A tryptophan stands out in the binding site of this bacterial nucleotidyltransferase domain-containing protein, at the end of a helical stretch rich in tyrosines and glutamates. The binder is a nanobody that covers this stretch and the nearby strands and loops.

Target sequence: MKRSNEHIKSKVKQILETVAPNARILLYGSRARGDAKSDSDWDLLVILNKEKIEPSDYELISYPIYELGWEIGEQFSVKLYSKAEWKKRSFTPFYKNVEREAVIL

Starting nanobody: QVKLQESGGGLVQPGGSLRLSCASSVPDIIILIAGWYRQAPGKQRELVAGILRNGNAYYADSVKGRFTISRDDAKNTVFLQMNSLTTEDTAVYYCNAEVFLDGEQYDYWGQGTQVTVSS

Here is the predicted structure of the unmutated complex.
């Protein structure tokens, strides 16, 4: 039996608070809406308080989450944005959907 | 439009080997994480192997010791060496990569390559 959704959210939050303190952490997609299937991805958005995302940010922040997924049998999708980059997308349907449905972790 | 292209699939007898390759058609990317997935008829797609840019790799229990994932970042290519194949390995194999290009993250998938293990 897989771990509960609340347990998984807690582990994700613990990791991200360590590797990305002061970041805004959002769960979106089917896991946030409550209509996920057992094989649905965990869609995560991490917004960093900086101007630009670099490849090293993915290595520091995303890799521990992907490694967690491998350990516990879950699939994660992690998107990183800087605060400025996320703001620039405010007109897009993706931004509007995330802001409407996302759960803050 | 195809961003990743798999090759190396085909028909092989049990106990045989195949080497799959996955090459990006998009220049100047940084592959952050890549993986091979497979889907047999009537089954869900499953992660077979994954590899990080730092070289850390994951293998599904069903393939550990038989399969090896590797990457050549200079050629933007990811490989899956498959040894000691059994009929249970028959599936369409898909390459997936999360990439960094021009300050943006993209999630690319290949179209898949058929691997058939049959005597």
């Amino acid at each position: 039996m897989k771990r509960s959704n609340e347990h998984i959210k807690s582990k994700v939050k613990q990791i991200l608070e360590t590797v990305a303190p002061n970041a805004r952490i959002l769960l979106y997609g089917s896991r946030a809406r409550g209509d996920a299937k057992s094989d649905s991805d965990w869609d995560l958005l991490v917004i960093l308080n900086k101007e630009k995302i670099e490849p090293s940010d993915y290595e520091l922040i995303s890799y521990p989450i992907y490694e967690l997924g491998w350990e516990i049998g879950e699939q994660f999708s992690v998107k990183l944005y800087s605060k400025a980059e996320w703001k620039k997308r405010s007109f897009t349907p993706f931004y509007k959907n995330v802001e409407r449905e996302a759960v803050i972790l | 439009q195809v961003k990743l292209q798999e090759s190396g699939g085909g028909l092989v007898q049990p106990g045989g080997s195949l080497r799959l390759s996955c090459a990006s058609s998009v220049p100047d990317i940084i592959i952050l994480i890549a993986g091979w997935y497979r889907q047999a008829p009537g089954k869900q797609r499953e992660l077979v192997a994954g590899i990080l840019r730092n070289g850390n790799a994951y293998y599904a229990d069903s393939v550990k010791g038989r399969f090896t994932i590797s990457r050549d970042d200079a050629k933007n290519t990811v490989f899956l060496q498959m040894n000691s194949l059994t009929t249970e390995d028959t599936a369409v194999y898909y390459c997936n990569a999360e990439v960094f290009l021009d300050g943006e993250q993209y999630d690319y998938w290949g179209q898949g390559t058929q691997v058939t293990v049959s005597s």

Every structure and effect here comes from a computer model's assessment of the interface, not from measurement. Residues are numbered sequentially along each chain, not by an antibody scheme. Each round makes replacements in the baseline, the best design so far.

## Round 1: F100W

F100W, in CDR3, is predicted to leave the stability of the complex about unchanged. Binder Phe100 rests against target Ile53, Glu54, Pro55 and Tyr58. The larger tryptophan covers the same patch except for Tyr58 and finds no new partner. The starting design remains the baseline.

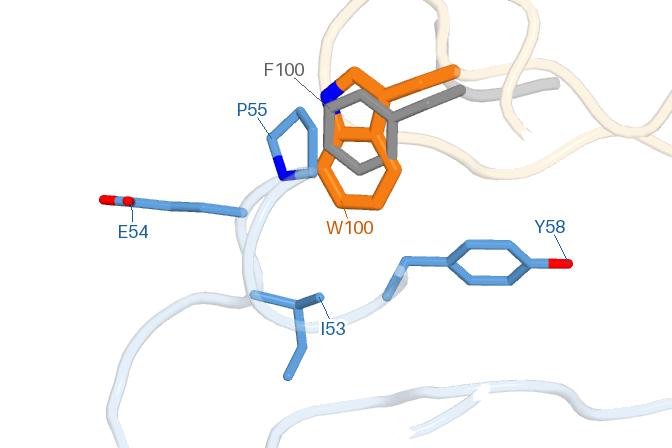
F100W beside target Ile53, Glu54, Pro55 and Tyr58, with the old side chain gray, the new one orange and target residues blue. Dashes in these pictures mark polar contacts in a single prediction; the text follows the consensus of the predictions, so the two can differ.

## Round 2: I30F/L52Y/F100Y

I30F/L52Y/F100Y is predicted to destabilize the complex greatly. In the baseline, Ile30 of CDR1 touches target Pro55, and Leu52 of CDR2 sits among target Tyr63, Glu67 and Trp70. Aromatic rings may crowd these spots, but the variant cannot be placed reliably, and no single replacement can be blamed.

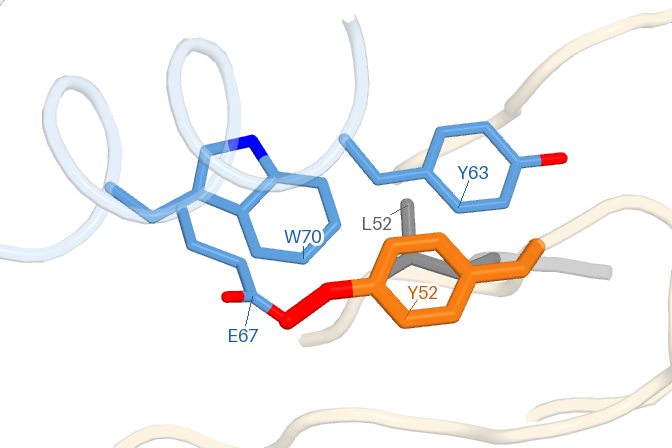
L52Y with target Tyr63, Glu67 and Trp70.

## Round 3: I33W/R53Y

A large destabilization is predicted for I33W/R53Y. Binder Ile33, in CDR1, lies against target Tyr66 and Trp70, while Arg53, in CDR2, forms a salt bridge with target Glu59. The pair adds bulk and removes a positive charge. Either could matter, and the new binding geometry is uncertain.

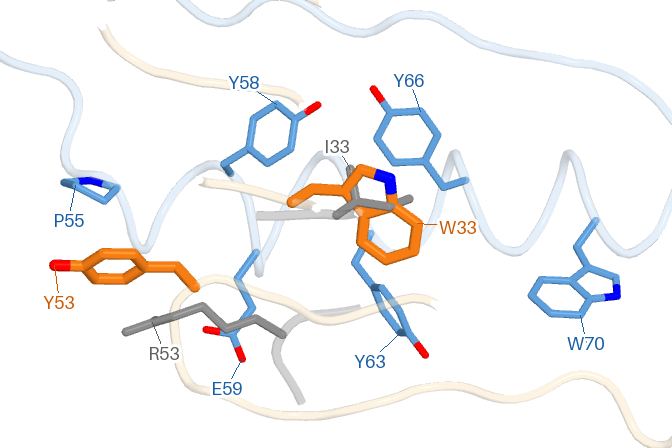
I33W/R53Y with target residues including Glu59, Tyr63, Tyr66 and Trp70.

## Round 4: I30W/Y58F

I30W/Y58F is predicted to destabilize the complex. Binder Trp30 keeps the contact with target Pro55 and adds a hydrogen bond to Glu59. In CDR2, the binder's own Tyr58 loses its hydroxyl but still meets target Trp70. These contacts do not explain the setback.

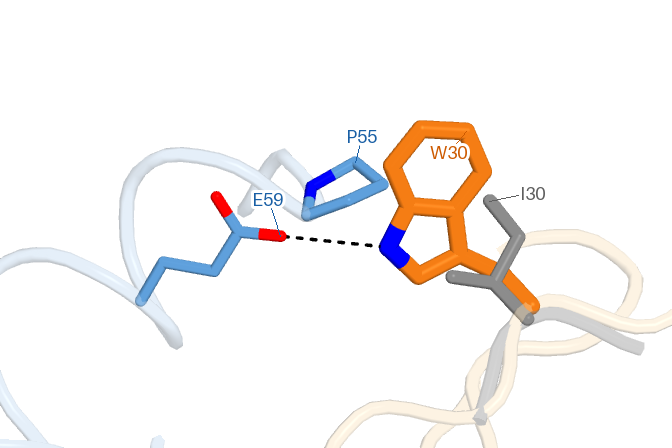
I30W with target Pro55 and Glu59.

## Round 5: I33W/R53K/Q105Y

With I33W/R53K/Q105Y, the predicted complex is strongly destabilized. Binder Gln105, in CDR3, normally hydrogen-bonds to target Tyr58 and the backbone of Val78, which a rigid tyrosine may not manage. Lysine preserves the charge at binder position 53, but that is not enough in this combination. No dependable structure emerges to separate the effects.

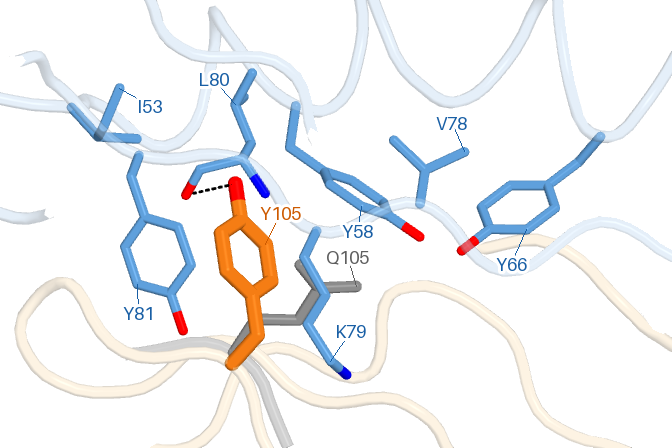
Q105Y with target residues including Tyr58, Tyr66, Val78 and Lys79.

## Round 6: R53N

R53N alone is predicted to destabilize the complex severely. Binder Arg53 pairs with target Glu59, lies along Tyr63 and hydrogen-bonds to that tyrosine through its backbone. Asparagine is short and neutral, and the variant has no clear docking arrangement. Arginine's reach and charge probably help anchor CDR2 on this acidic helix.

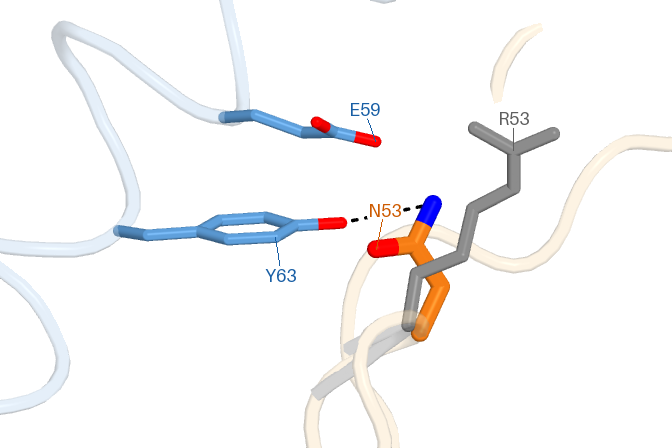
R53N with target Glu59 and Tyr63.

## Round 7: L32F

Predicted stability holds steady with L32F, in CDR1. Like leucine, binder Phe32 touches target Tyr58, and it also reaches Pro55 and Glu59. However, binder Ile30 leaves target Pro55 and binder Phe100 leaves target Glu54, so gains and losses may cancel. Leucine stays.

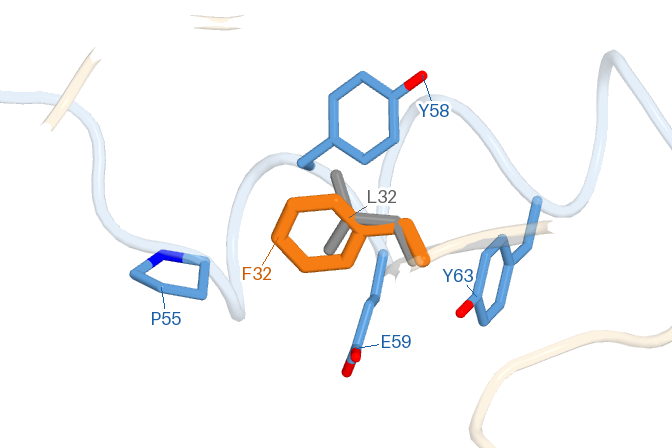
L32F with target Pro55, Tyr58, Glu59 and Tyr63.

## Round 8: R53S/F100W

R53S/F100W is predicted to destabilize the complex sharply, leaving the binder's position unresolved. Since F100W alone is neutral, suspicion falls on binder Ser53, which cannot replace the salt bridge to target Glu59. That reading agrees with round 6.

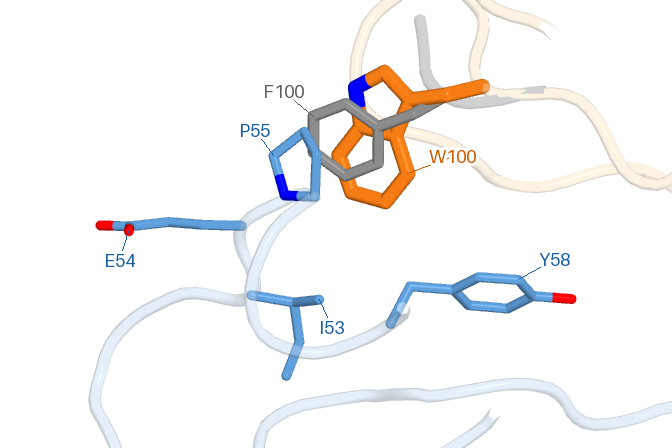
F100W with target Ile53, Glu54, Pro55 and Tyr58.

## Round 9: F100W/Y106N/D107E

F100W/Y106N/D107E, all in CDR3, is predicted to stabilize the complex and becomes the baseline. Binder Trp100 sits as in round 1, and binder Glu98 gains contact with target Tyr58. The difference from round 1 lies at positions 106 and 107, yet neither touches the target consistently before or after. The benefit may be indirect, perhaps through loop shape.

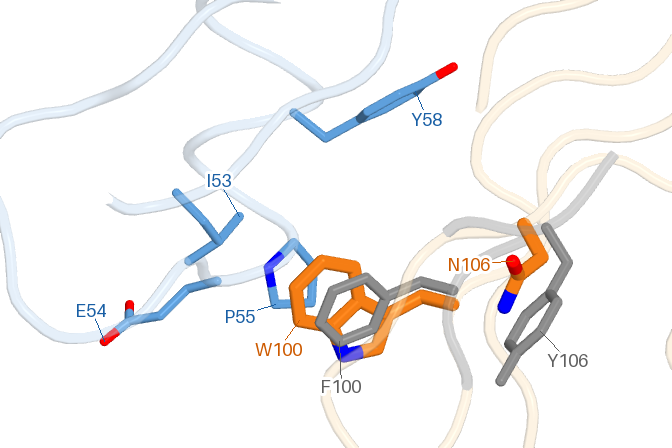
F100W and Y106N with target Ile53, Glu54, Pro55 and Tyr58.

## Round 10: I33F

The prediction for I33F is a destabilized complex. Binder Ile33 spans target Tyr66 and Trp70, whereas phenylalanine retains only Trp70, and binder Glu98 no longer presses against target Tyr58. A rigid ring seems to fit among these aromatics less well than an aliphatic side chain.

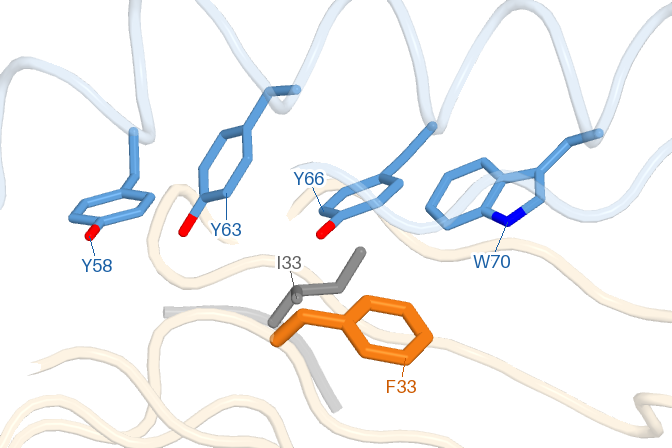
I33F with target Tyr58, Tyr63, Tyr66 and Trp70.

## Round 11: L32F/Y58K/Q105K

L32F/Y58K/Q105K is predicted to destabilize the complex. Binder Phe32 spreads as in round 7, binder Lys58 still meets target Trp70, and binder Lys105 adds a hydrogen bond to target Tyr66. Framework Gln44 loses its bond to target Asp39. Partly burying lysines beside aromatic rings may be costly, though neither is tested alone.

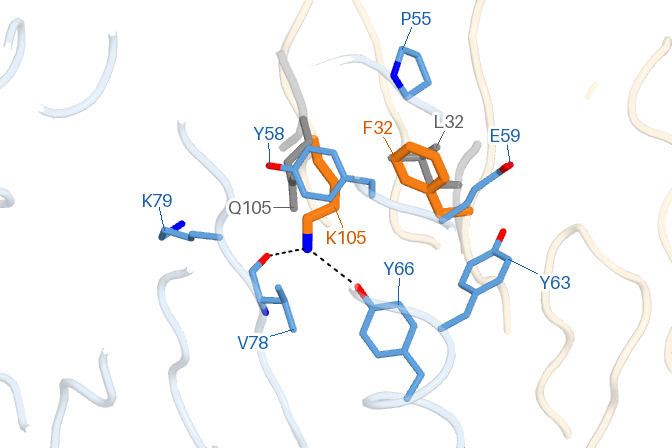
L32F and Q105K with target residues including Pro55, Tyr58, Tyr66 and Val78.

## Round 12: L52I/N56S/Q105V

L52I/N56S/Q105V greatly destabilizes the modelled complex. Binder Ile52 loses leucine's contact with target Glu67, and binder Val105 gives up the hydrogen bond to the backbone of target Val78. Position 56 in CDR2 only grazes the target either way. Isoleucine and valine both branch close to the backbone, which may fit poorly here.

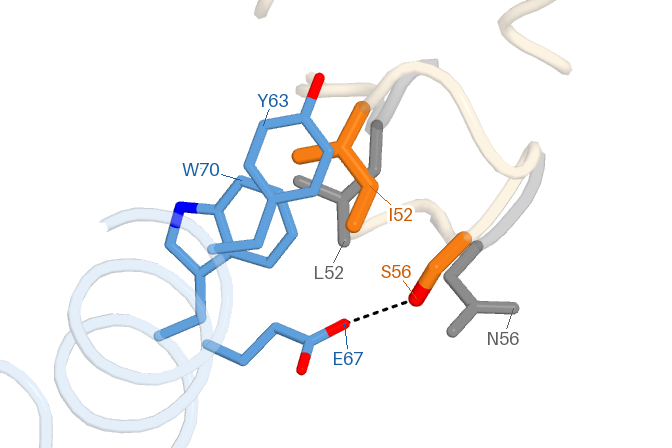
L52I and N56S with target Tyr63, Glu67 and Trp70.

## Round 13: L32P/Y58I

A strong destabilization is predicted for L32P/Y58I. The contacts say little about why: binder Pro32 still engages target Tyr58 and Tyr63, and binder Ile58 stays against Trp70. Proline may strain CDR1, or isoleucine may cover the tryptophan less well than a flat ring does.

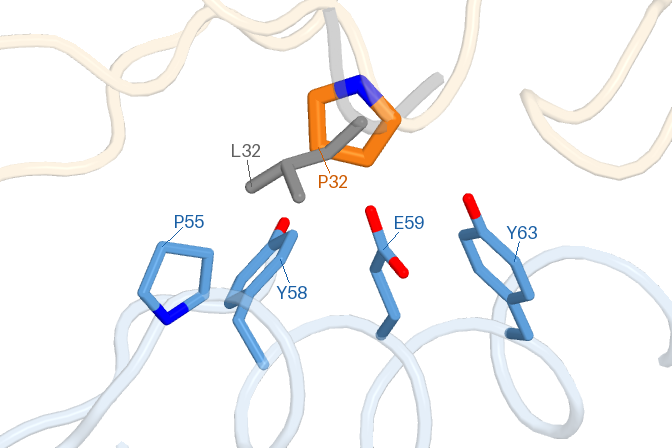
L32P with target Pro55, Tyr58, Glu59 and Tyr63.

## Round 14: I33L/Q105A

I33L/Q105A is predicted to stabilize the complex, and both replacements carry forward. Binder Leu33 keeps target Tyr66 and trades Trp70 for Tyr63, while framework Leu47 comes against Trp70. Binder Ala105 still touches target Tyr58, and a bond from its backbone to target Lys79 replaces the one to Val78. The interface appears to settle into a better fit, though neither replacement can take sole credit.

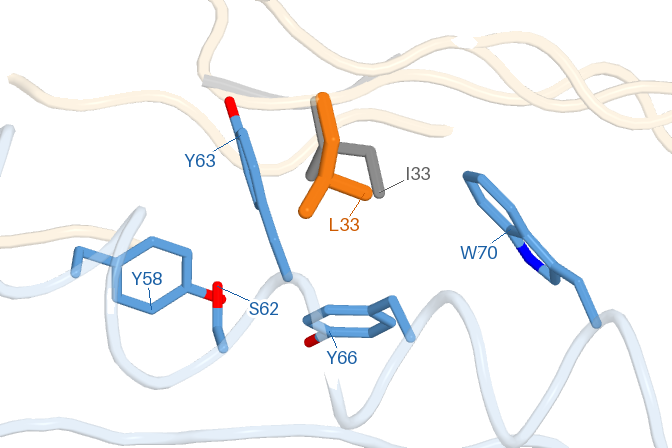
I33L with target Tyr58, Ser62, Tyr63, Tyr66 and Trp70.

## Round 15: L32H/N106L

L32H/N106L is predicted to destabilize the complex substantially. In this baseline, binder Asn106 hydrogen-bonds to target Lys79, a link that leucine loses. Binder His32 leaves target Pro55 and leans on Tyr63, and binder Arg53 loses its backbone bond to that tyrosine. Both the lost bonds and a polar ring in leucine's place could contribute.

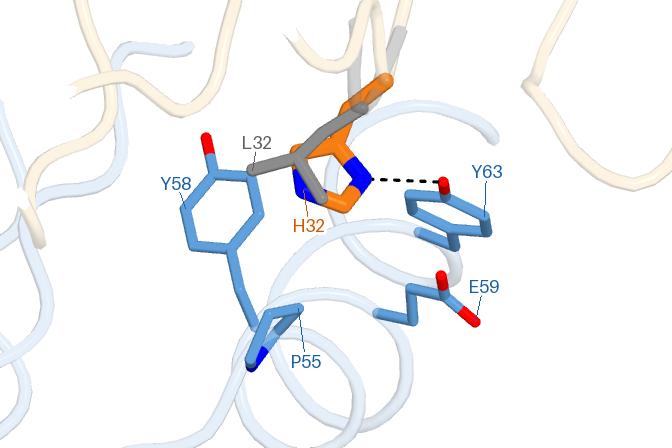
L32H with target Pro55, Tyr58, Glu59 and Tyr63.

## Round 16: L52W/E107H

For L52W/E107H, the prediction is a heavily destabilized complex. Binder Trp52 keeps leucine's partners, and His107 touches target Tyr66 while removing a negative charge near target Asp41. Yet binder Ile30 and Leu32 lose contact with target Pro55 and Glu59, respectively. The bulky tryptophan may be shifting the neighboring CDR1.

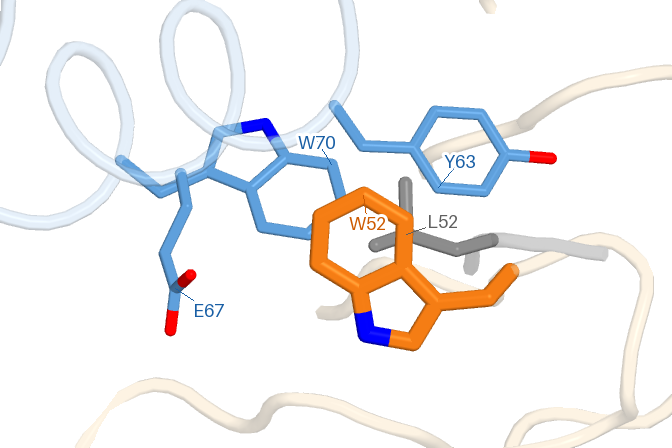
L52W with target Tyr63, Glu67 and Trp70.

## Round 17: E98V

E98V, in CDR3, is predicted to stabilize the complex and joins the baseline. Valine gives up glutamate's hydrogen bonds to target Tyr58 and Tyr66 but stays against Tyr58, and binder Glu107 gains a bond to target Ser77. Stripping water from a carboxylate probably costs more here than its hydrogen bonds repay, favoring a small nonpolar side chain.

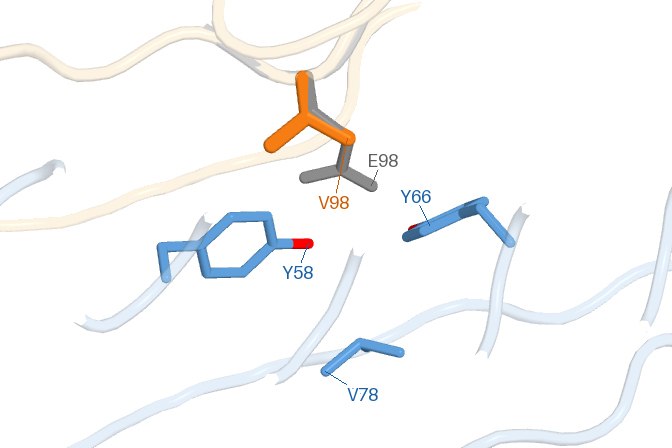
E98V with target Tyr58, Tyr66 and Val78.

## Round 18: G50A/N96D/E107R

G50A/N96D/E107R makes no clear difference to predicted stability and is not kept. Binder Ala50, in CDR2, meets target Trp70 more fully, and Arg107 exchanges the bond to target Ser77 for a salt bridge with Asp41. Meanwhile, binder positions 96 and 37 lose contacts with target Gln75, possibly offsetting those gains.

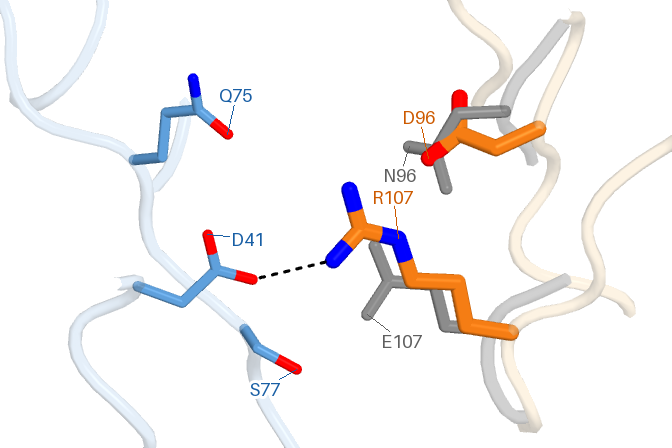
E107R and N96D with target Asp41, Gln75 and Ser77.

## Round 19: L32E/E107L

L32E/E107L is predicted to destabilize the complex. Binder Glu32 puts a negative charge beside target Glu59, and the salt bridge from binder Arg53 disappears. Binder Leu107 rests on target Gln75 and Ser77 without the former hydrogen bond. Repulsion is a plausible cause, though the pair does not isolate it.

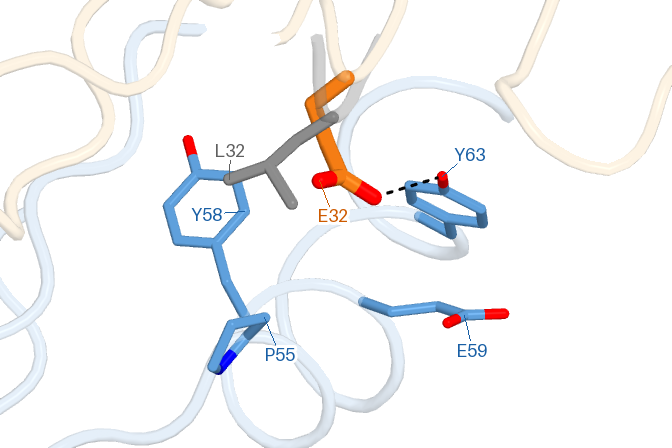
L32E with target Pro55, Tyr58, Glu59 and Tyr63.

## What the target favors

The best design is the baseline from round 17, carrying I33L/E98V/F100W/Q105A/Y106N/D107E. It is predicted to form a far more stable complex than the starting nanobody.

Final sequence: QVKLQESGGGLVQPGGSLRLSCASSVPDIIILLAGWYRQAPGKQRELVAGILRNGNAYYADSVKGRFTISRDDAKNTVFLQMNSLTTEDTAVYYCNAVVWLDGEANEYWGQGTQVTVSS

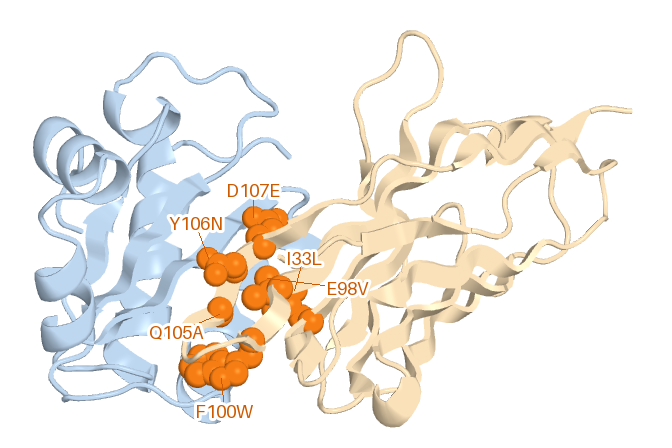
The whole final complex, with the target pale blue, the binder pale orange and the side chains that differ from the start as orange spheres.

Along the target's helical face, the predictions favor arginine at binder position 53 to pair with target Glu59, and leucines at 32, 33 and 52 against target Tyr58, Tyr63, Tyr66 and Trp70. Binder Ile30 and Tyr58 are reasonable to keep, although their replacements are only tried in combinations.

In CDR3, they favor a small nonpolar residue at 98 and accept either phenylalanine or tryptophan at 100, over target Ile53 to Pro55. Binder Ala105, Asn106 and Glu107 are supported as parts of combinations, with the polar pair bonding to target Lys79 and Ser77. The unchanged binder Glu104 pairs with target Arg89.

The predictions argue against losing Arg53, placing a large ring at 33 or keeping a carboxylate at 98. Less directly, they disfavor bulk at 52 and proline or polar side chains at 32. An added hydrogen bond or salt bridge is no assurance of a gain on this surface, which seems to reward modest side chains that fit among its aromatic rings without displacing their neighbors.